# Mutating an antibody Fv against a bacterial DUF1905 domain-containing protein

Target sequence: MEFRFSGEIWHWRGPSPFYFVTMPEDQCRELHEVSAAVSYGWGCVPCTVTLGDTTWQTSMFPKDGRYLVPLKAKVRRAEDVDEGMVVDLRLAVSS

Starting Fv, numbered sequentially along each chain: VH: QITLKESGPTLVKPTQTLTLTCTFSGFSLDDAGIVLSWIRQPPGKALEWLASINLLDGKKNNPSLKSRLTVTKDTSKNQVVLTMTNMDPVDTATYYCARSDTSDLRSIGLDVWGQGTLVTVSS VL: DIQMTQSPSSLSTSVGDRVTITCRASQGINSHLAWYQQKPGKAPKLLIYAASNLYSGVASRFSGSGSGTDFTFTISSLQPEDVATYFCQQEKTALLTFGQGTKLEIK

The predicted pose of the binder on its target:
């Protein structure tokens, strides 16, 4: 199962900053239909993400009916991206 | 080096409220996909999960203990606190805090455990 | 609620023997299963995560396999220091559940 979307990088304004891209609502609805089969723990969904020339494995975090894709510092440095930029993600959910 | 340590009373009376603190070092609850869990083990019995708390203020409590459990965090002190109301002698157990790190993609299990603290509930 | 059932509940065998412990989940958990070792008076120690991955610093004689509902933990050649209780734990859901444990002893 594969998704493609663009999204703005935003960060959690807590004590320690985390950076996310939010999956579009229509794709979240599609993923939610199979979420019991592909999710673990708190509803996290394992995935392989590609941004530019960087591919990494992570999990999406469920929040408020959407899925958040974490962008770790290593990935942001490798692709020279930061908060406020719009990026294109290719995302594969493995079963 | 990553460490967890449980602290609190070792003896409580029936009906009292237990408050246990997990103090950790070597990581921040806010810097990763860290989940801290409270787990107990009655003498000679199986492990029982009590409650968990994560980075996004997500909390889960064991439904068999209903509303007896409250878990909170204080990230400035590197602490997670478990409160358990209406203690009973059957709650006598070793109480552990343990962590898992979900930030990198997959279930990893509970990779770091505190040494545990025995809590005895008796009159 | 996902129930984890281990077999056997206890096992006594000799140094050098192959040890096999099984764990069955009451419903599919994919590969979201961990194995732990616990010695008396000590906290559990993670050995295997995601059904088959050896945790860092764990001896290579330990291994795990399985997916879905049926999982196996193996010690290829039992050593004296392996006397402990072993148990599985699922994390397919946030409501973590543990197997009842398998007490392993040396004859």
């Amino acid at each position: 199962m594969e998704f493609r979307f663009s999204g703005e990088i935003w960060h959690w304004r807590g004590p320690s900053p985390f950076y996310f891209v939010t999956m579009p609502e229509d794709q979240c609805r599609e993923l939610h239909e199979v979420s019991a089969a592909v999710s673990y723990g708190w509803g996290c969904v394992p995935c392989t993400v590609t941004l530019g020339d960087t591919t990494w494995q992570t999990s999406m975090f469920p929040k408020d009916g959407r899925y958040l894709v974490p962008l770790k510092a290593k990935v942001r440095r490798a692709e020279d991206v930061d908060e406020g930029m719009v990026v294109d993600l290719r995302l594969a959910v493995s079963s | 080096q990553i460490t967890l340590k449980e602290s609190g009373p070792t003896l409580v009376k029936p009906t009292q409220t237990l408050t246990l603190t997990c103090t950790f070092s070597g990581f921040s609850l806010d810097d990763a996909g860290i989940v801290l869990s409270w787990i107990r083990q009655p003498p000679g019995k199986a492990l029982e999960w009590l409650a968990s708390i994560n980075l996004l203020d997500g909390k889960k409590n064991n439904p068999s203990l209903k509303s007896r459990l409250t878990v909170t965090k204080d990230t400035s002190k590197n602490q997670v606190v478990l409160t358990m109301t209406n203690m009973d002698p059957v709650d006598t157990a070793t109480y552990y805090c343990a962590r898992s790190d979900t930030s990198d993609l997959r279930s990893i299990g509970l990779d770091v455990w505190g040494q545990g603290t025995l809590v005895t509930v008796s009159s | 609620d996902i129930q984890m059932t281990q077999s056997p509940s206890s096992l006594s065998t000799s140094v050098g023997d192959r040890v096999t412990i099984t764990c069955r989940a009451s419903q599919g958990i994919n590969s979201h299963l961990a194995w732990y070792q616990q010695k008396p008076g000590k906290a559990p120690k993670l050995l295997i995560y995601a059904a088959s991955n050896l945790y860092s610093g764990v001896a290579s004689r330990f291994s795990g396999s399985g997916s879905g509902t049926d999982f196996t933990f193996t010690i290829s050649s039992l050593q004296p220091e392996d006397v402990a209780t072993y148990f599985c734990q699922q994390e397919k859901t946030a409501l973590l559940t543990f197997g009842q444990g398998t007490k392993l002893e040396i004859k």

Every structure and binding effect described here is computed, not measured.

## Trial 1: heavy p.Arg106Val

With heavy p.Arg106Val, predicted binding is essentially untouched. In CDR-H3, arginine grazes target Tyr40, Gln57 and Ser59, whereas valine rests against target Pro46. The trade brings no clear gain, so arginine stays.

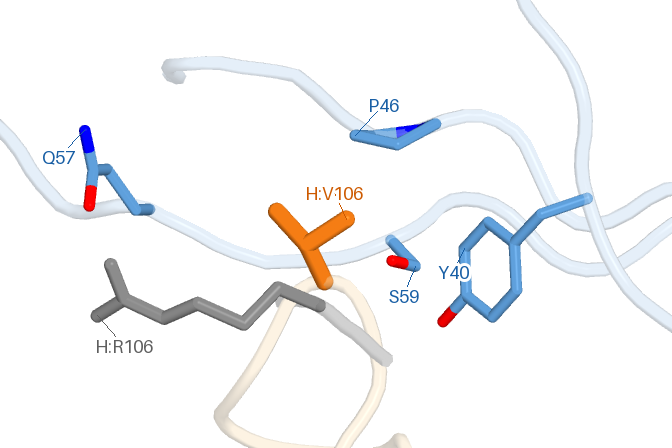
Heavy p.Arg106Val, with the old side chain gray, the new one orange, and target Tyr40, Pro46, Gln57 and Ser59 blue. Dashes in these pictures mark polar contacts in a single prediction; the discussion ignores those that don't recur across predictions.

## Trial 2: light p.Lys92Arg and p.Thr93Gly

If light p.Lys92Arg and p.Thr93Gly are engineered in, the target is expected to find the Fv a far looser partner. Light Lys92 hydrogen-bonds to the backbone of target Ala36, Ser39 and Gly41, while light Thr93 skims that glycine. The variant cannot be placed confidently, so its contacts are unknown. Either mutation could be responsible, and both are dropped.

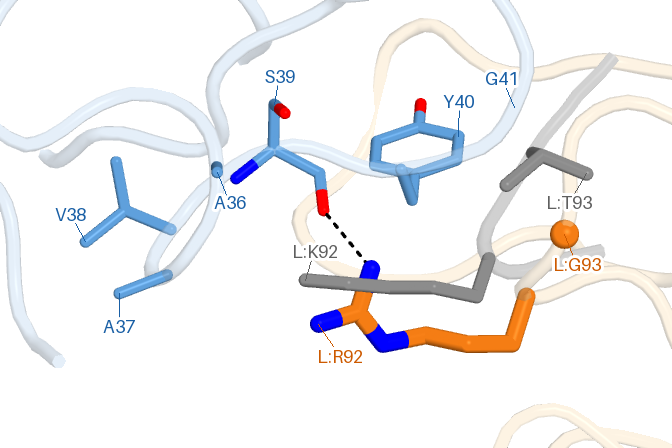
Light p.Lys92Arg and p.Thr93Gly beside target Ala36 through Gly41.

## Trial 3: heavy p.Arg106Lys

The computed verdict on heavy p.Arg106Lys is roughly unchanged binding. Lysine preserves the positive charge and replaces glancing contacts with a backbone hydrogen bond to target Tyr40. Arginine again stays.

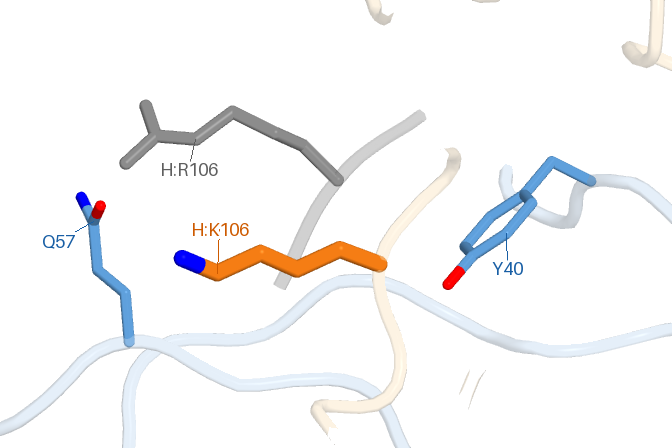
Heavy p.Arg106Lys with target Tyr40 and Gln57.

## Trial 4: heavy p.Lys59Tyr

Given heavy p.Lys59Tyr, the Fv is predicted to bind much as before. Both residues only brush target Trp42, so the new ring seems to have little to do. Heavy Leu105 gains contacts with target Phe61 and Pro70 without evident benefit, and lysine remains.

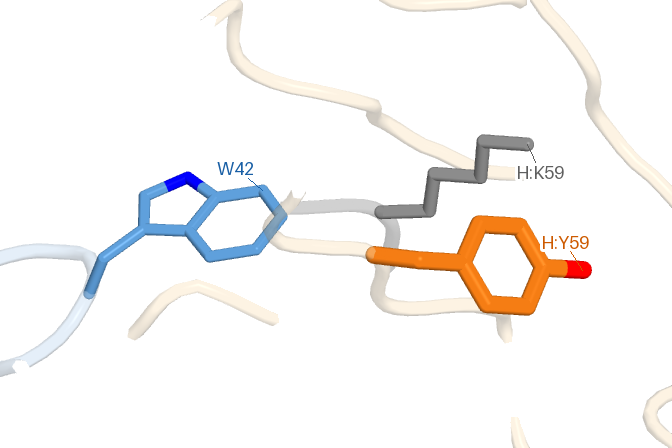
Heavy p.Lys59Tyr with target Trp42.

## Trial 5: heavy p.Ala32Pro

The heavy p.Ala32Pro variant shows improved modelled binding. In CDR-H1, alanine scarcely reaches target Phe18, but proline nestles among target Trp12, Phe18, Phe20 and Phe61. Its nonpolar ring probably suits this aromatic patch and may also steady the loop. This becomes the best design so far.

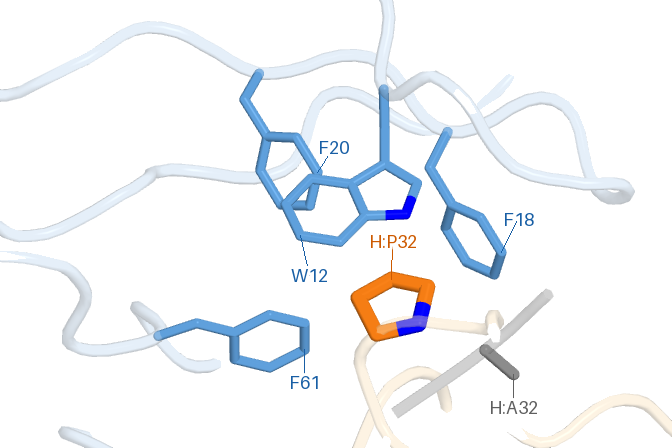
Heavy p.Ala32Pro among target Trp12, Phe18, Phe20 and Phe61, with the old binder overlaid on the new pose.

## Trial 6: heavy p.Ser107Pro

With heavy p.Ser107Pro, predicted binding is compromised relative to the best design so far. Both residues lie against target Tyr40, so the contacts do not explain the loss. Serine stays.

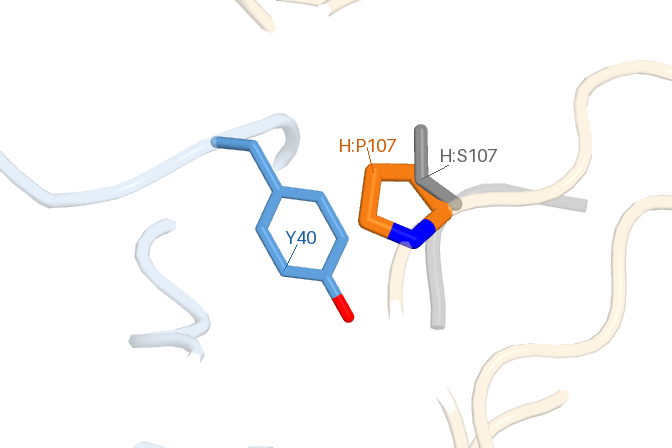
Heavy p.Ser107Pro with target Tyr40.

## Trial 7: heavy p.Asp31Asn and p.Leu56Phe

Engineering in heavy p.Asp31Asn and p.Leu56Phe is expected to leave the Fv a similar partner. Heavy Asn31 still meets target Phe18 but lacks aspartate's hydrogen bond to target Ser16. Heavy Phe56 retains target Trp12 and adds Lys63. Loss and gain may cancel, and neither mutation is kept.

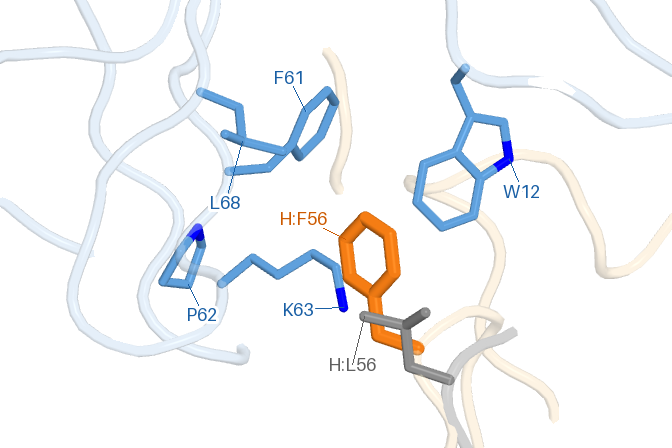
Heavy p.Leu56Phe with target Trp12, Phe61, Pro62, Lys63 and Leu68.

## Trial 8: light p.Thr93Asn

The predicted verdict on light p.Thr93Asn is little change in binding. Threonine and asparagine both just skim target Gly41, suggesting that neither contributes much directly. Threonine remains.

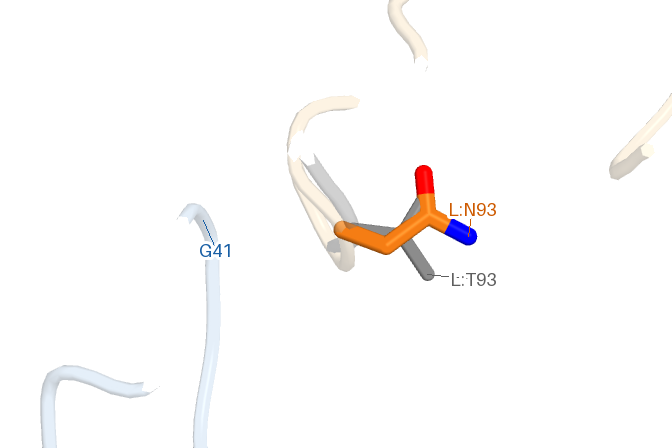
Light p.Thr93Asn with target Gly41.

## Trial 9: heavy p.Gly33Pro and p.Ser103Ile

Given heavy p.Gly33Pro and p.Ser103Ile, the Fv is expected to bind about as well. Proline leans on target Phe18, where glycine only grazed target Phe61. Isoleucine loses serine's faint contacts with target Phe18, Phe61 and Lys72. Among other shifts, heavy Thr102 and Ser107 lose their packing against target Tyr40, perhaps offsetting any gain. The pair is set aside.

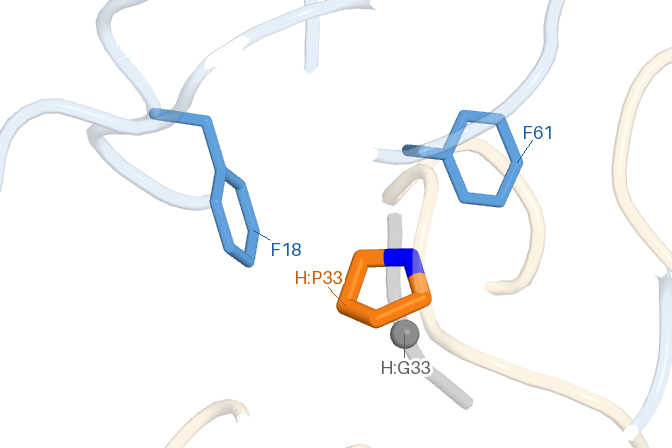
Heavy p.Gly33Pro with target Phe18 and Phe61.

## Trial 10: heavy p.Leu56Phe and p.Thr102Gln

The variant with heavy p.Leu56Phe and p.Thr102Gln shows about the same computed binding. Phenylalanine again adds target Lys63 to Trp12. Glutamine keeps threonine's packing against target Tyr40 and adds backbone-mediated hydrogen bonds with target Tyr40 and Trp42. Such bonds may only repay the cost of displacing water. Neither mutation carries forward.

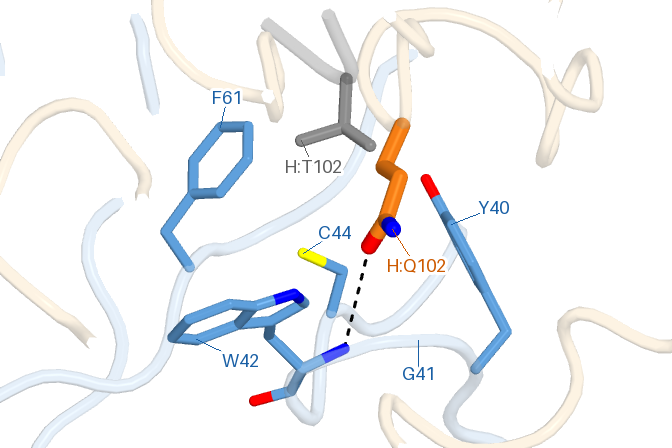
Heavy p.Thr102Gln with target Tyr40, Gly41, Trp42, Cys44 and Phe61.

## Trial 11: heavy p.Leu29Glu

With heavy p.Leu29Glu, predicted binding improves. Leucine has no lasting target contact, and glutamate merely brushes target Ser16, Pro17 and Phe18, so the benefit may be indirect. Heavy Asp30 leaves target Pro15 to hydrogen-bond with the backbone of target Ala73. Heavy Leu55 moves from target Trp12 to Phe18, which heavy Asp31 releases, and heavy Leu56 gains target Phe20. This is now the best design so far.

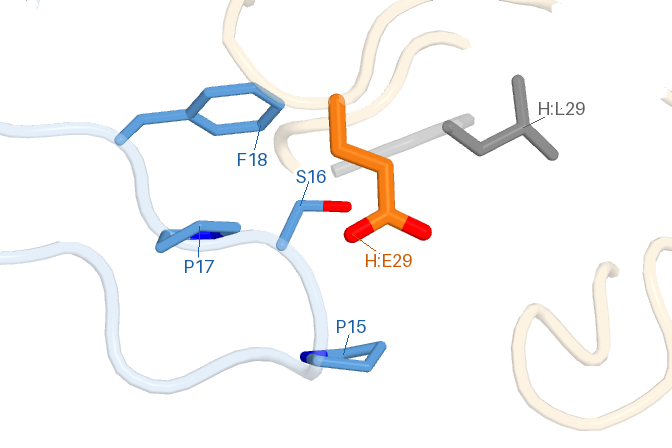
Heavy p.Leu29Glu beside target Pro15 through Phe18, with the old binder overlaid on the new pose.

## Trial 12: heavy p.Lys59Pro

If heavy p.Lys59Pro is engineered in, the target is predicted to find the Fv a much looser partner. Proline, like lysine, hardly reaches target Trp42, but the contacts just gained by heavy Asp30, Leu55 and Leu56 vanish as others form. Since tyrosine is tolerated here, proline's constrained backbone may be distorting CDR-H2. Lysine stays.

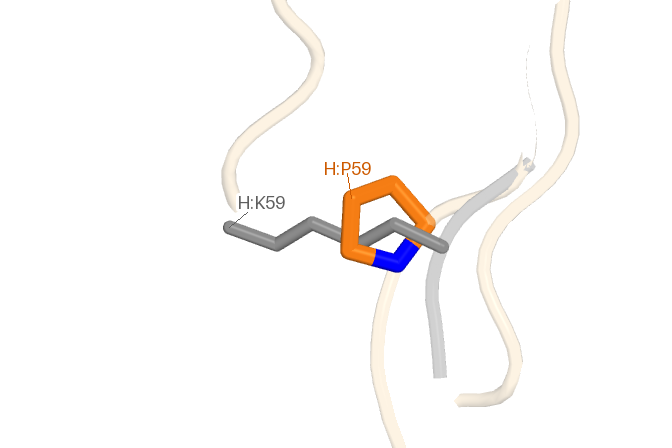
Heavy p.Lys59Pro, with the old binder overlaid on the new pose and no target residue near enough to draw.

## Trial 13: heavy p.Gly58Ile

The computed verdict on heavy p.Gly58Ile is sharply reduced binding. Isoleucine presses against target Trp42, which glycine only grazes. However, heavy Leu56 loses its backbone hydrogen bond to target Lys63, and heavy Asp57 leaves target Trp12. A branched side chain may upset the loop's shape, and glycine is retained.

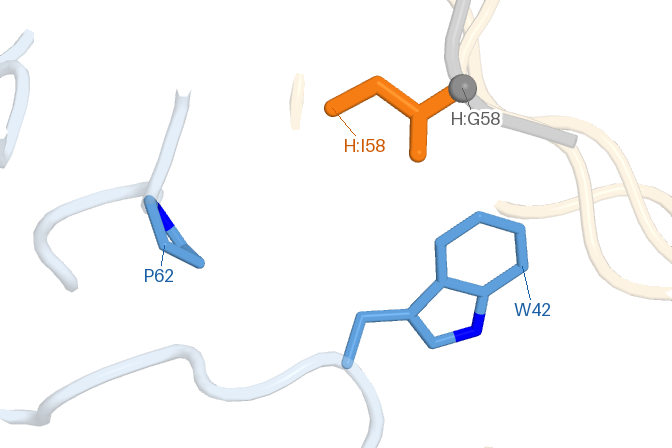
Heavy p.Gly58Ile with target Trp42 and Pro62.

## Trial 14: heavy p.Leu105Tyr and light p.His32Tyr

Given heavy p.Leu105Tyr and light p.His32Tyr, the Fv is predicted to bind better. Heavy Tyr105 keeps leucine's contact with target Gln57 but not Pro46. Light Tyr32 preserves histidine's contact with target Tyr40, adds Ser39 and hydrogen-bonds to the backbone of target Val38. Nearby, light Asn30 bonds to the backbone of target Ala37.

Tyrosine's longer reach plausibly suits this stretch of target backbone, though neither mutation is tested alone. Both enter the best design so far.

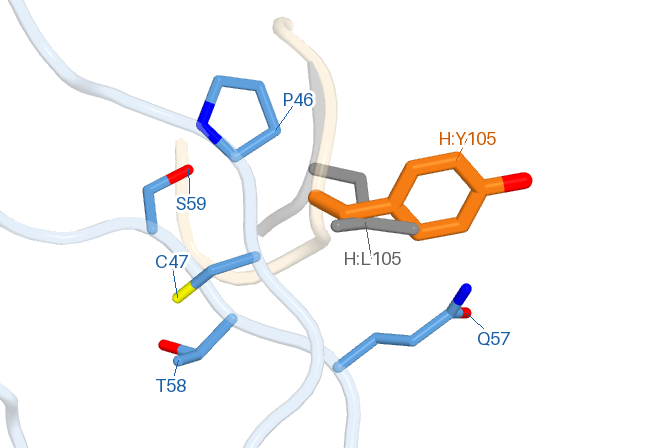
Heavy p.Leu105Tyr with target Pro46, Cys47, Gln57, Thr58 and Ser59.

## Trial 15: heavy p.Leu56Phe

The heavy p.Leu56Phe variant shows reduced modelled binding. Leucine by now touches target Trp12, Phe18, Phe20 and Phe61. Phenylalanine adds packing with target Lys63 and Leu68, but gives up Phe18 and the backbone hydrogen bond to Lys63. The ring, tolerated in earlier pairs, may be too bulky for this closer fit. Leucine remains.

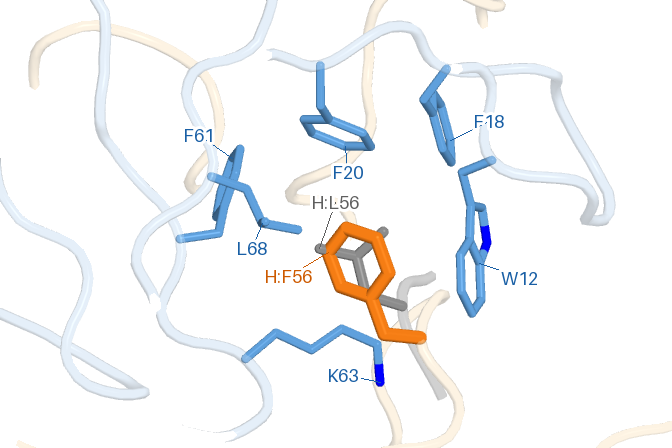
Heavy p.Leu56Phe with target Trp12, Phe18, Phe20, Phe61, Lys63 and Leu68.

## Trial 16: heavy p.Gly58Val

With heavy p.Gly58Val, predicted binding is severely compromised. Valine turns glycine's faint contact with target Trp42 into packing, while heavy Leu56 loses target Phe61. As with isoleucine, the loop appears to need glycine's small size or backbone freedom, and valine is dropped.

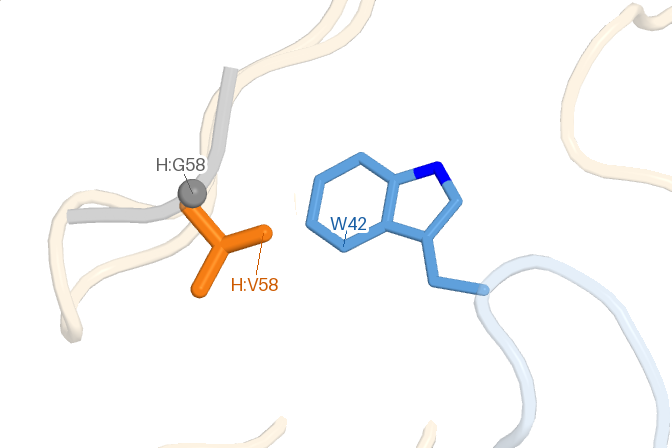
Heavy p.Gly58Val with target Trp42.

## Trial 17: heavy p.Ser103Gly and p.Ser107Pro

Engineering in heavy p.Ser103Gly and p.Ser107Pro is expected to make the Fv a tighter partner. Heavy Ser103 only skims target Gln57, Thr58 and Lys72, whereas glycine makes a backbone hydrogen bond to Thr58. Heavy Pro107 keeps serine's contact with target Tyr40.

Proline alone is unfavorable in trial 6, so glycine may help CDR-H3 accommodate it, although the intervening mutations could also matter. The pair joins the best design so far.

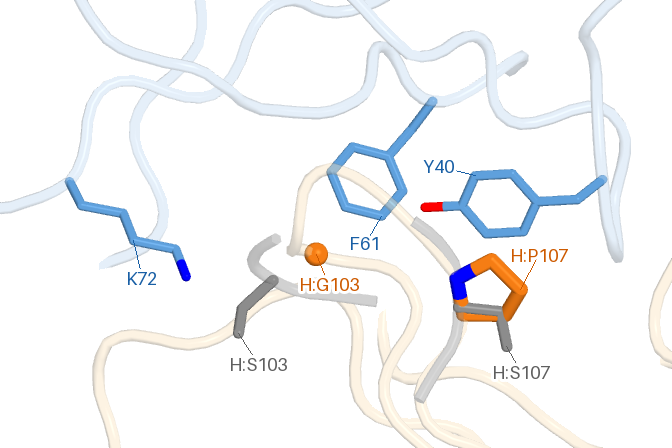
Heavy p.Ser103Gly and p.Ser107Pro with target Tyr40, Phe61 and Lys72.

## Trial 18: heavy p.Gly103Thr and light p.Glu91Tyr

The predicted verdict on heavy p.Gly103Thr with light p.Glu91Tyr is reduced binding. Threonine exchanges glycine's hydrogen bond to target Thr58 for glancing contacts, while light Tyr91 preserves the backbone bond to target Gly41. Heavy Asp31 loses its salt bridge to target Lys72 and heavy Asn54 leaves target Trp42, though heavy Asp30 gains a bridge to target Arg76. Losing glycine may be the cause, but the effects cannot be separated. Neither mutation is kept.

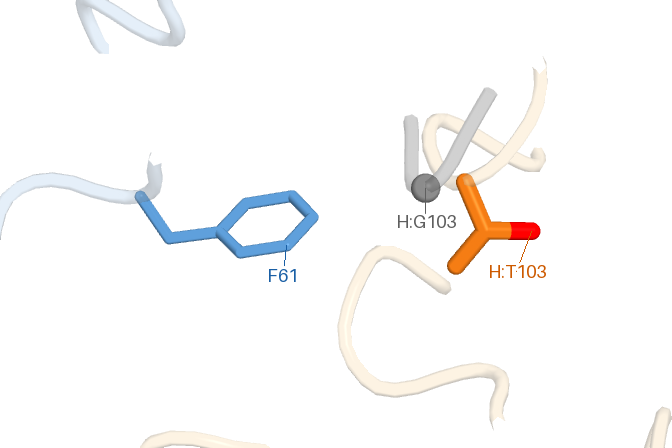
Heavy p.Gly103Thr with target Phe61.

## What this target wants from a binder

The overall best design comes from trial 17 and is predicted to bind far better than the start. It carries heavy p.Leu29Glu, p.Ala32Pro, p.Ser103Gly, p.Leu105Tyr and p.Ser107Pro, plus light p.His32Tyr.

Final sequence: VH: QITLKESGPTLVKPTQTLTLTCTFSGFSEDDPGIVLSWIRQPPGKALEWLASINLLDGKKNNPSLKSRLTVTKDTSKNQVVLTMTNMDPVDTATYYCARSDTGDYRPIGLDVWGQGTLVTVSS VL: DIQMTQSPSSLSTSVGDRVTITCRASQGINSYLAWYQQKPGKAPKLLIYAASNLYSGVASRFSGSGSGTDFTFTISSLQPEDVATYFCQQEKTALLTFGQGTKLEIK

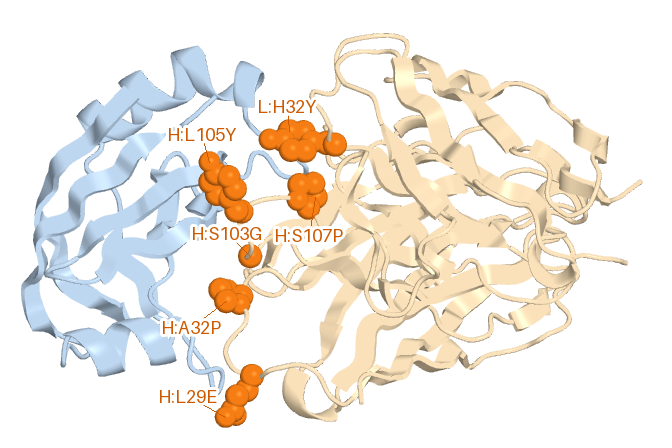
The final complex, with the target pale blue, the binder pale orange and side chains that differ from the start as orange spheres.

The predictions favor compact nonpolar side chains, heavy Pro32 and Leu56, against the target's aromatic patch of Trp12, Phe18, Phe20 and Phe61. Around it, they prefer glutamate to leucine at heavy 29, while heavy Asp31 and Asp57 form salt bridges with target Lys72 and Arg13, respectively.

Along target Ala36 to Trp42, they favor hydrogen bonds to the backbone, supplied by light Asn30, Tyr32, Glu91, Lys92 and Ala94, together with packing around target Tyr40 and Trp42. Tyrosines at heavy 105 and light 32 are supported as a pair, as are heavy Gly103 and Pro107.

They disfavor branched residues at heavy 58, proline at heavy 59, phenylalanine at a closely fitted heavy 56, and arginine with glycine at light 92 and 93. An extra contact seems worth little if it unsettles the loop that carries it.